Client: The target is large ribosomal subunit protein bL17 from Clostridium kluyveri: MAQHRKLGLPSDHRRAMLRNLVTSFLKHGKIQTTVTRAKEARSLAEKMITLAKRGDLHARRQVLSFVTEEEVVKNLFTNIAPKYAERNGGYTRMYKIGPRRGDGAELVILELV

The starting binder is this nanobody: QVQLVESGGGLVQPGGSLRLSCAASGFTIDDYHMTWVRQAPGKGPEWIADINPEYTLYRDDSTKGRFTISRDNAKNTLYLQMTSLKPEDTALYYCTASPFIDGVVIFGADYRGPGTQVTVSS

A model of the two together, with the target as the first chain:
């Protein structure tokens, strides 16, 4: 791994998936997925919002390194983060909608407050 | 370009059956998260059932067991089979389509049809 990076490694796919998931969530404000994915998206999305609330150059660079669409980054700093200026954490809400057939995975809706 | 058109509504007696259709154009429904929603006068929307490539959900206890969501990918059409209809089922029924990407439903600019009226009256 350290010597040669194999294209399509599971960790690369997972990171790309999480970046796209969080970008989509910040862009649209509401997603439905498994509780496991929603918790991961929640954790990362709230970190992005906290960084955007700071607003300094270092915070902007961190967000740009993760969020995949520049228009979403602009909106995060300009519109999303100001909504939460008076709030420390708790920028998202999650509610259960039940298990899916097959593997029984718990489905949730995650949305911006 | 994207269009959803519902049909199959109408006036029916209590205990009756109806099959609603939602014909889609401009996209392939098998790549989407499709939903049936109903709205009665003076009430908020009620989510009835969902179907996507990975799963089917029934979200409304009052219709569970009486209503069945299905799709025909060859006809690009979503269905809601309704049985044992009750006056409380009277509502405008419409379908929605939301992107379904890597197991995740993305809400936002969902596509929505104009709806078809179902009236259950004795």
């Amino acid at each position: 791994m350290a010597q040669h990076r194999k294209l399509g490694l599971p960790s690369d796919h997972r990171r790309a998936m999480l970046r796209n998931l969080v970008t989509s969530f910040l862009k649209h404000g509401k997603i439905q997925t498994t509780v496991t994915r929603a918790k991961e998206a929640r954790s990362l999305a709230e970190k992005m919002i906290t960084l955007a609330k700071r607003g300094d150059l270092h915070a902007r660079r961190q967000v740009l390194s993760f969020v995949t669409e520049e228009e979403v980054v602009k909106n995060l700093f300009t519109n999303i983060a100001p909504k939460y200026a008076e709030r420390n954490g708790g920028y998202t809400r999650m509610y259960k909608i039940g298990p899916r057939r097959g593997d029984g995975a718990e489905l949730v809706i995650l949305e911006l407050v | 370009q994207v269009q959803l058109v519902e049909s199959g509504g109408g006036l029916v007696q209590p205990g009756g059956s109806l099959r609603l259709s939602c014909a889609a154009s401009g996209f392939t429904i098998d790549d989407y998260h499709m939903t049936w929603v109903r709205q009665a006068p003076g009430k908020g929307p009620e989510w009835i059932a969902d179907i996507n490539p990975e799963y089917t959900l029934y979200r409304d206890d009052s219709t569970k067991g009486r209503f069945t969501i299905s799709r025909d990918n060859a006809k690009n059409t979503l269905y809601l089979q309704m049985t044992s209809l009750k006056p409380e089922d009277t509502a405008l029924y419409y379908c929605t389509a939301s992107p379904f990407i890597d197991g995740v439903v993305i809400f936002g600019a969902d596509y929505r049809g104009p709806g078809t009226q179902v009236t259950v009256s004795s």

Where do the two meet?

Consultant: Mostly on the target's strands, with some help from its helices. Numbering runs sequentially along each chain, with no antibody scheme. In the binder's CDR3, V105 and F107 pair backbone to backbone with target Q32 and K30. Binder V104 rests against target L21, I31 and T33, binder I106 lies on target H28, and binder D102 has a backbone hydrogen bond with target R37.

In CDR2, Y55 and R59 hydrogen bond to target Q32, while Y55 and L57 cover target L107. Target R100 lies against binder Y55 and forms a salt bridge with binder E54. These structures, and every gain, loss or neutral effect that follows, are computational estimates rather than measurements.

Client: What does the first trial, H33→G in the binder's CDR1, do?

Consultant: It brings a large predicted loss. Binder H33 only grazes target Q32, yet with glycine the model finds no reliable placement for the binder. So light a contact hardly explains that. Glycine may loosen the loop or remove support for neighboring side chains.

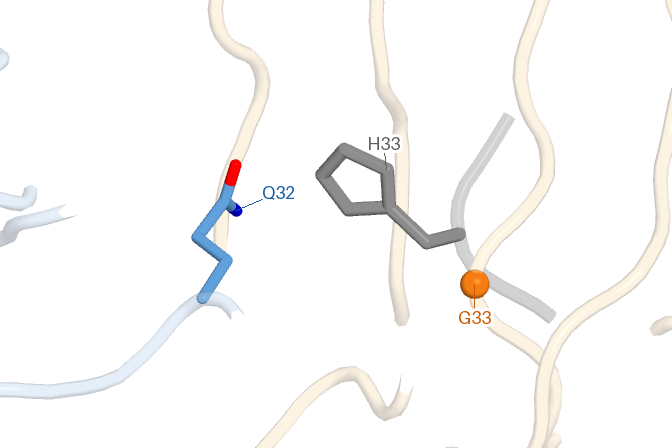
Binder H33→G beside target Q32, with the old side chain in gray, the new residue in orange and the target in blue. In every panel, a dashed line is a polar contact in that particular model; a bond that most other predictions lack is treated as absent in the text.

Client: And V104→I, in CDR3?

Consultant: It scores below the starting design, which remains the current lead. Isoleucine keeps valine's contacts with target L21 and T33 but loses I31. CDR2 also shifts: L57 and R59 move onto target I97, giving up target L107 and the bond to Q32. The extra carbon may be too much for a patch that valine already fills.

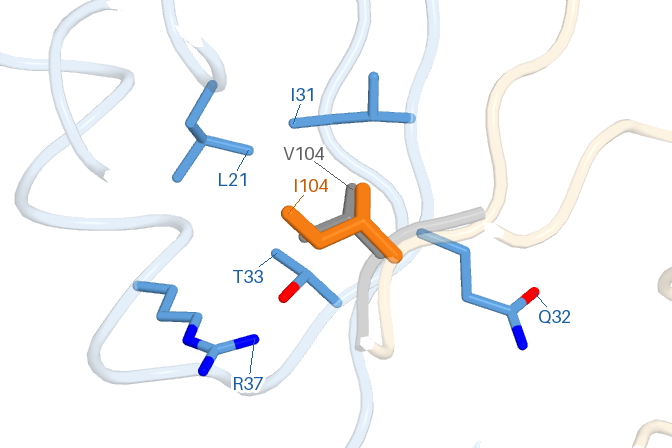
Binder V104→I among target L21, I31, Q32, T33 and R37.

Client: How does binder F107→Y fare?

Consultant: The predicted effect is slightly positive, and this becomes the current lead. Tyrosine preserves the backbone pairing with target K30 and the packing against K30, I31 and Q32. It adds a hydrogen bond to target Q32 and contact with target I109. The hydroxyl seems to give an already well-seated ring a polar partner.

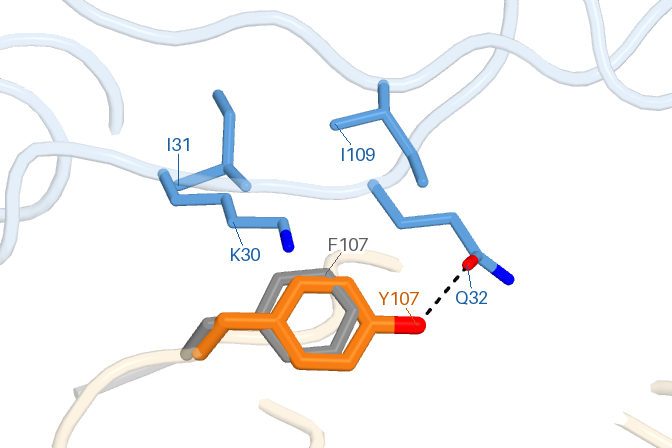
Binder F107→Y with target K30, I31, Q32 and I109.

Client: With Y107 carried forward, what about V105→T?

Consultant: That mutation is expected to reduce affinity, so valine stays. Threonine has a similar shape, and it pairs with and rests against target Q32 just as valine does. Elsewhere, CDR2 picks up target I97 and G98, while binder D102 loses its bond to target R37. That lost bond may matter, but the contacts at the mutated position offer no explanation.

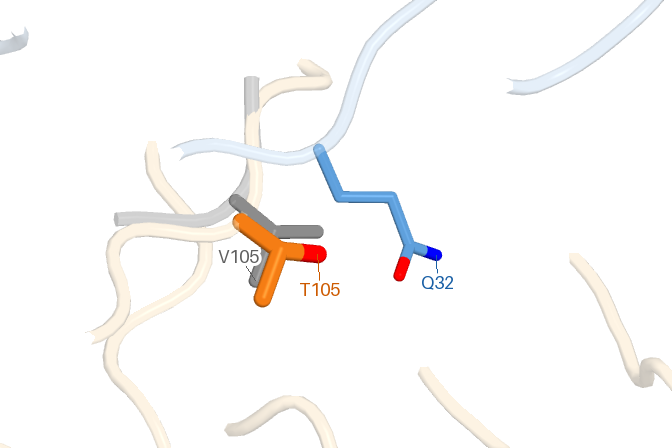
Binder V105→T next to target Q32.

Client: What happens with T56→I in CDR2?

Consultant: It scores about level with the current lead and is not adopted. Threonine has no consistent partner on the target, and isoleucine only brushes target R101, which fits a neutral result.

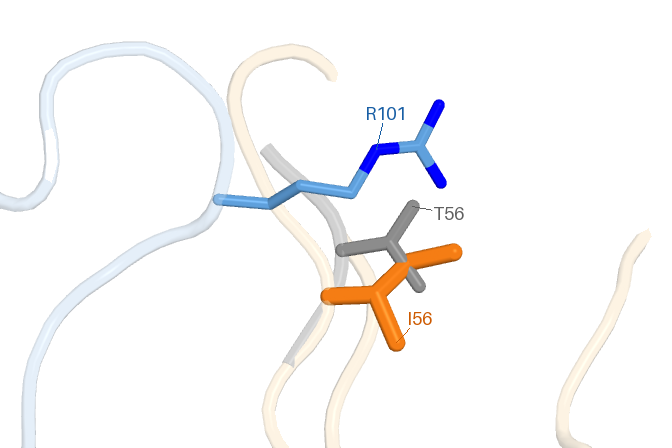
Binder T56→I near target R101.

Client: And Y107→W?

Consultant: By the model, that design is far less likely to bind. Tryptophan retains the backbone pairing with target K30 and the hydrogen bond to Q32, but no longer touches target I109. Binder D102 lets go of target R37, while new contacts appear with target M17, S24 and R101. I infer that the larger ring fits only by shifting the binder.

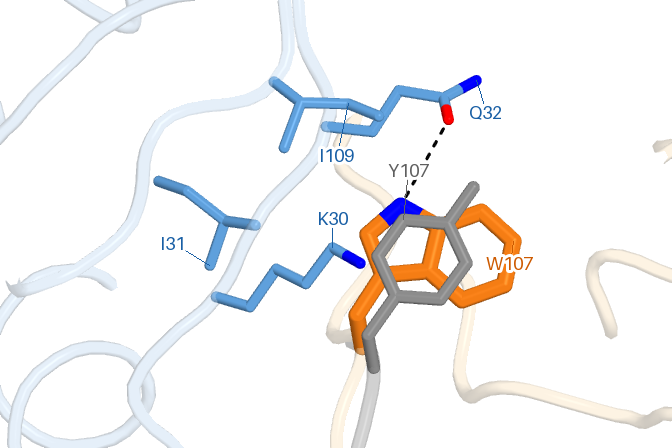
Binder Y107→W against target K30, I31, Q32 and I109.

Client: What about Y107→I at the same position?

Consultant: The predicted effect is negative. Isoleucine touches the same target residues as tyrosine, but both the backbone pairing with K30 and the hydrogen bond to Q32 disappear. Binder V104 also slips off target T33, although CDR2 gains contacts with target R101 and I97. Hydrophobic packing alone apparently cannot replace what tyrosine provides.

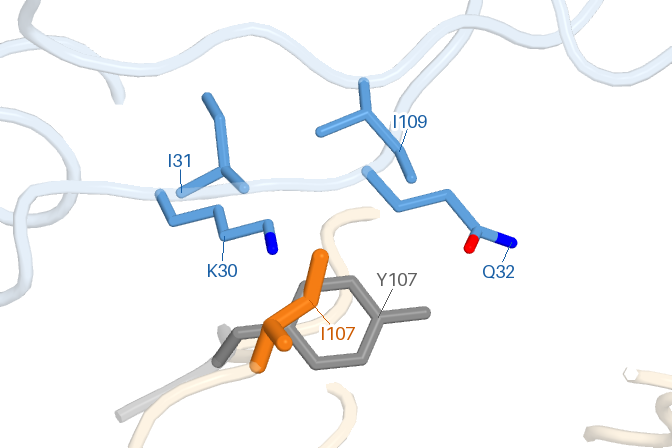
Binder Y107→I with target K30, I31, Q32 and I109.

Client: How does the neighboring mutation G108→S do?

Consultant: There is essentially no predicted change, and the current lead stands. Glycine just skims target H28, and serine makes no lasting contact. The position seems to contribute little to the interface.

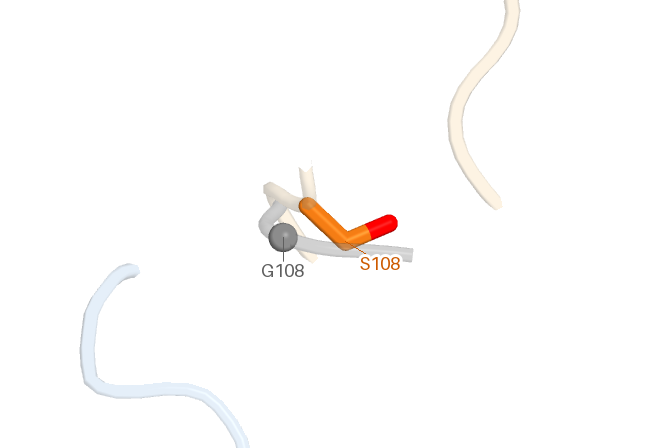
Binder G108→S, with no target residue close enough to be drawn.

Client: Back in CDR2, what does E54→D do?

Consultant: It scores far below the current lead. Aspartate keeps the charge but is one carbon shorter, and the salt bridge to target R100 is gone. Binder Y55 and R59 also lose their hydrogen bonds to target Q32, and binder L57 slides from target L107 to I97 and G98. The cost may come from this wider rearrangement more than from the salt bridge itself.

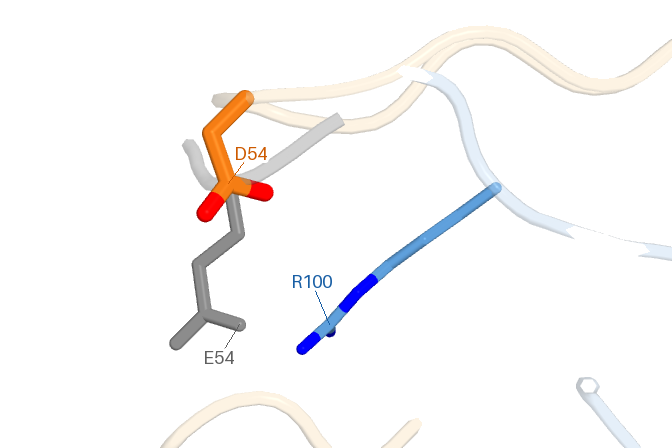
Binder E54→D beside target R100.

Client: And V105→A?

Consultant: A large predicted loss. The backbone bond to target Q32 survives, but alanine no longer packs against that residue. Binder Y107 loses target I31, binder L57 loses target L107, and binder R59 loses its bond to Q32. New contacts, including a salt bridge from binder D102 to target K6, do not compensate. A lone methyl is probably too small to support this part of the interface.

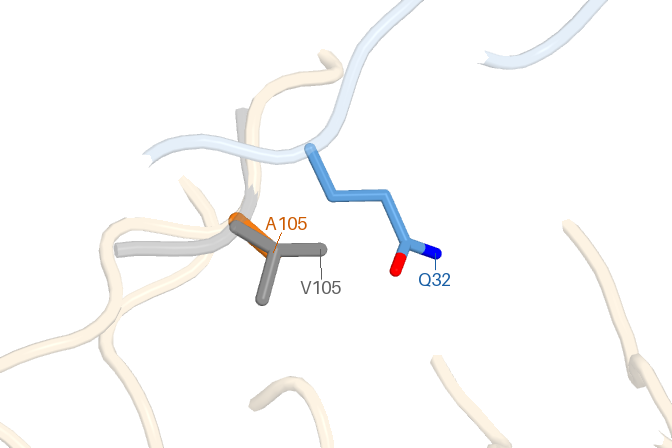
Binder V105→A next to target Q32.

Client: What comes of the combination T56→Y/L57→I/I106→T?

Consultant: It is expected to reduce affinity sharply. In the current lead, binder L57 lies on target L107 and binder I106 on target H28, while T56 has no regular partner. The variant has no dependable bound structure. Disturbing nonpolar contacts in both loops could be responsible, but no single mutation can be blamed.

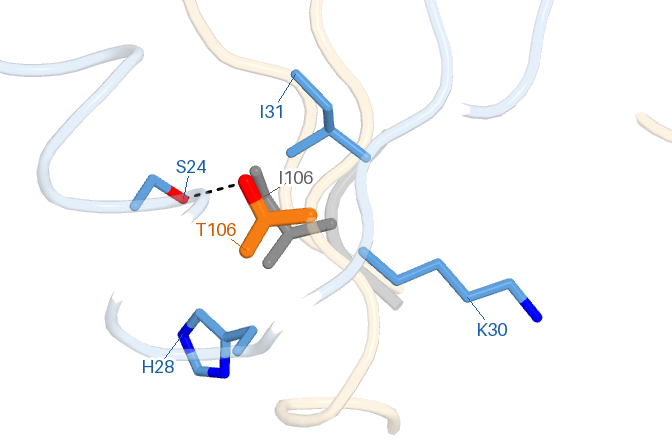
Binder I106→T from this trial, with target S24, H28, K30 and I31.

Client: And Y55→Q/L57→M/V104→Q?

Consultant: The predicted effect is strongly negative, and the model cannot settle on how this variant docks. It gives up the ring that covers target R100 and L107, changes the leucine beside it, and puts a polar amide where valine meets target L21 and I31. Lost hydrophobic packing is a plausible cause, though the mutations cannot be separated.

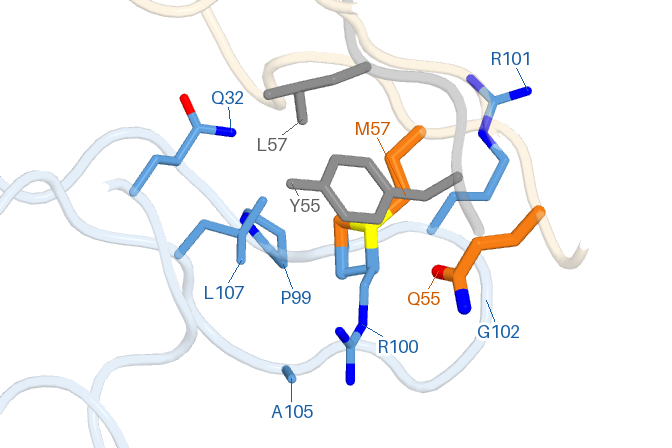
Binder Y55→Q/L57→M, with target residues including Q32, P99, R100, R101 and L107.

Client: What about I106→Y/Y107→E/A109→Q, all in CDR3?

Consultant: The model makes this design much less likely to bind, and gives no trustworthy complex to inspect. Binder I106 and, faintly, A109 touch target H28 beforehand, and both become larger. Glutamate replaces the ring lying across target K30, I31, Q32 and I109. A charge may suit that partly nonpolar surface poorly, even beside a lysine, but this trial does not isolate it.

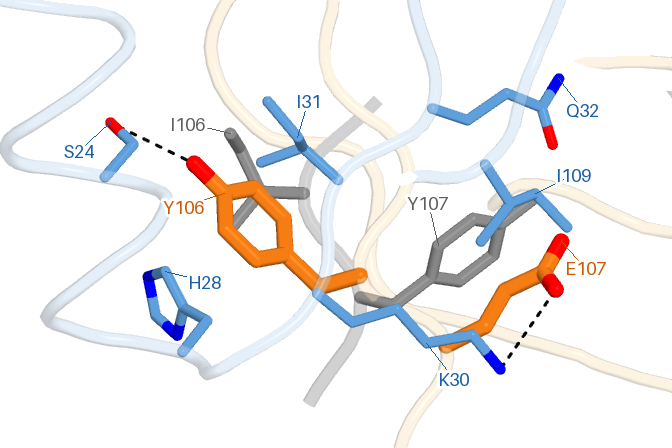
Binder I106→Y/Y107→E with target S24, H28, K30, I31, Q32 and I109.

Client: How does Y55→W/V104→F/Y107→E compare with the current lead?

Consultant: It scores far below it, with no convincing bound arrangement. Bulkier residues replace Y55, against target R100 and L107, and V104, against target L21, I31 and T33, while binder position 107 loses its ring. Crowding and lost packing could both contribute.

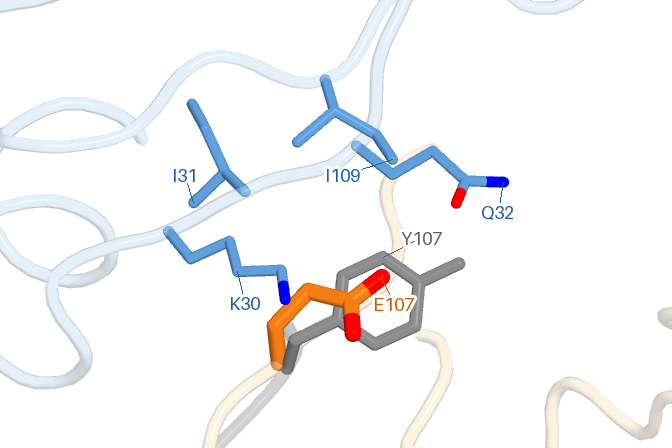
Binder Y107→E from this trial, with target K30, I31, Q32 and I109.

Client: And H33→Q/T56→I/V105→T?

Consultant: That is a predicted gain, and all three join Y107 in the current lead. Binder Q33 hydrogen bonds to target Q32, which histidine hardly reaches. Binder I56 lightly touches target R101, and T105 keeps valine's backbone pairing and packing with target Q32. Binder L57 gains target I97, while R59 loses its bond to Q32.

In their separate trials, T56→I is neutral and V105→T is a predicted loss. The new glutamine bond is therefore a tempting explanation, but H33→Q is not tested alone and the mutations may depend on one another. The credit belongs to the set.

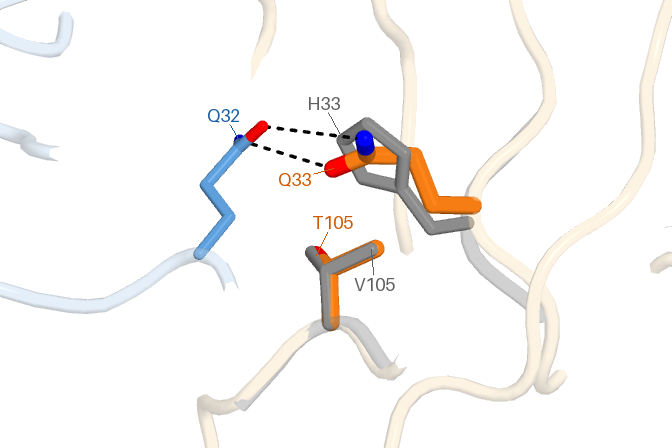
Binder H33→Q/V105→T around target Q32.

Client: On that background, what does L57→V do?

Consultant: It is expected to enhance affinity, and the variant takes over as the current lead. Leucine touches target I97, G98 and L107. Valine keeps G98 and L107, while binder R59 takes up I97. The shorter side chain may let CDR2 settle more comfortably on the strands. The salt bridge from binder E54 to target R100 disappears, so it seems dispensable here.

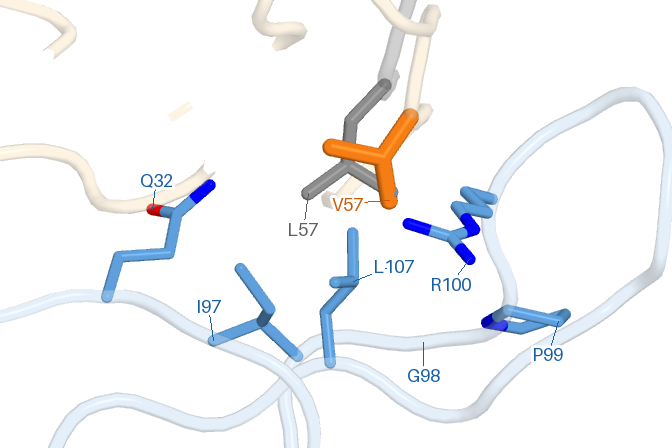
Binder L57→V with target Q32, I97, G98, P99, R100 and L107.

Client: What about T105→I?

Consultant: The result is a large predicted loss. Isoleucine still pairs with and lies against target Q32, but binder D50 and Y55 both lose their hydrogen bonds to that residue, though R59 regains one. Binder V57 moves from target G98 to R100. The added bulk probably disturbs the polar network around Q32. Taken with the alanine result, this suggests a narrow size window.

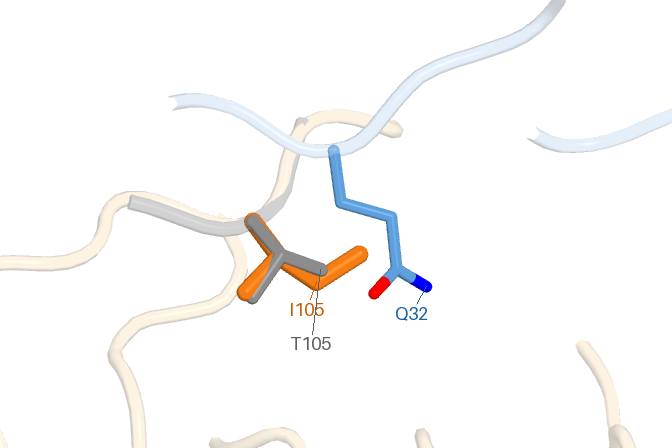
Binder T105→I beside target Q32.

Client: And I56→E?

Consultant: Binding is far less likely, by the model. In the current lead, binder I56 rests on target R101 and pairs with its backbone. With glutamate, no reliable complex emerges. An acid might look well matched to arginine, but isoleucine may be using the nonpolar stem of that side chain, and nearby target D103 could repel a negative charge. Both ideas are inferences.

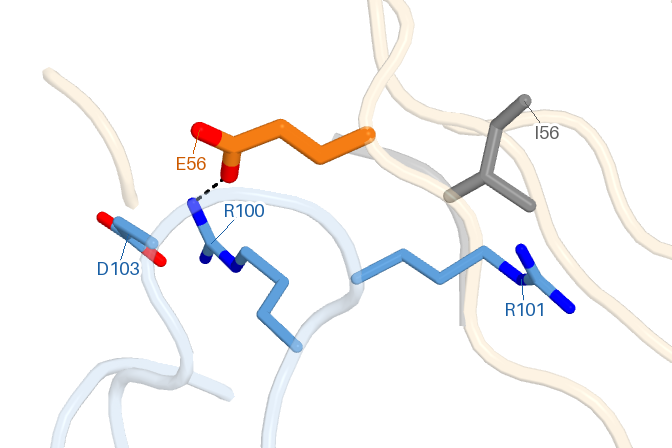
Binder I56→E, with the old binder laid onto the new pose, near target R100, R101 and D103.

Client: Which design comes out best overall?

Consultant: The one carrying H33→Q/T56→I/L57→V/V105→T/F107→Y. It scores far above the starting design, and its interface is predicted with confidence. Its sequence is: QVQLVESGGGLVQPGGSLRLSCAASGFTIDDYQMTWVRQAPGKGPEWIADINPEYIVYRDDSTKGRFTISRDNAKNTLYLQMTSLKPEDTALYYCTASPFIDGVTIYGADYRGPGTQVTVSS

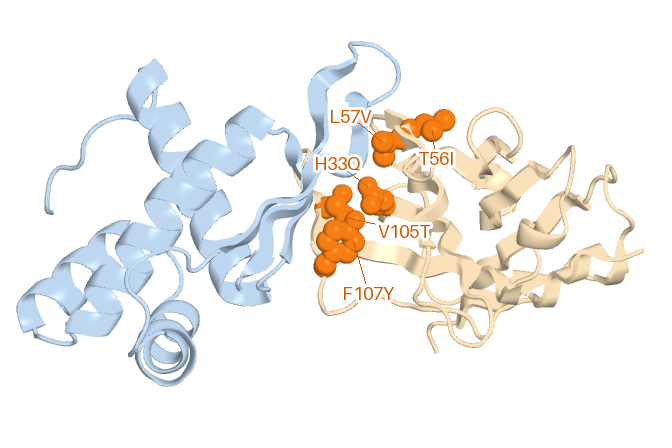
The whole final complex, with the target in pale blue, the binder in pale orange and the side chains that differ from the start as orange spheres.

Client: So what does this target want from a binder?

Consultant: The predictions favor a CDR3 that pairs its backbone with target K30 and Q32, together with polar side chains surrounding Q32. In the best design those are binder Q33, D50, Y55 and Y107.

At binder position 107 they favor tyrosine, which both packs and hydrogen bonds, with phenylalanine slightly behind. Position 104 does best with valine against target L21, I31 and T33. Position 105 suits a small branched residue: valine, or threonine when accompanied by Q33 and I56. Binder I106 on target H28 and binder D102 at target R37 complete that side.

In CDR2, the favored arrangement keeps E54 and Y55, with the tyrosine ring over target R100 and L107. It places I56 along target R101 and a compact V57 on target G98 and L107.

The predictions argue against glycine at binder position 33, aspartate at 54, glutamate at 56, extra bulk at 104, alanine or isoleucine at 105, and tryptophan or isoleucine at 107. Several of those substitutions look conservative, so a close match in size and shape appears to matter here as much as the kind of chemistry.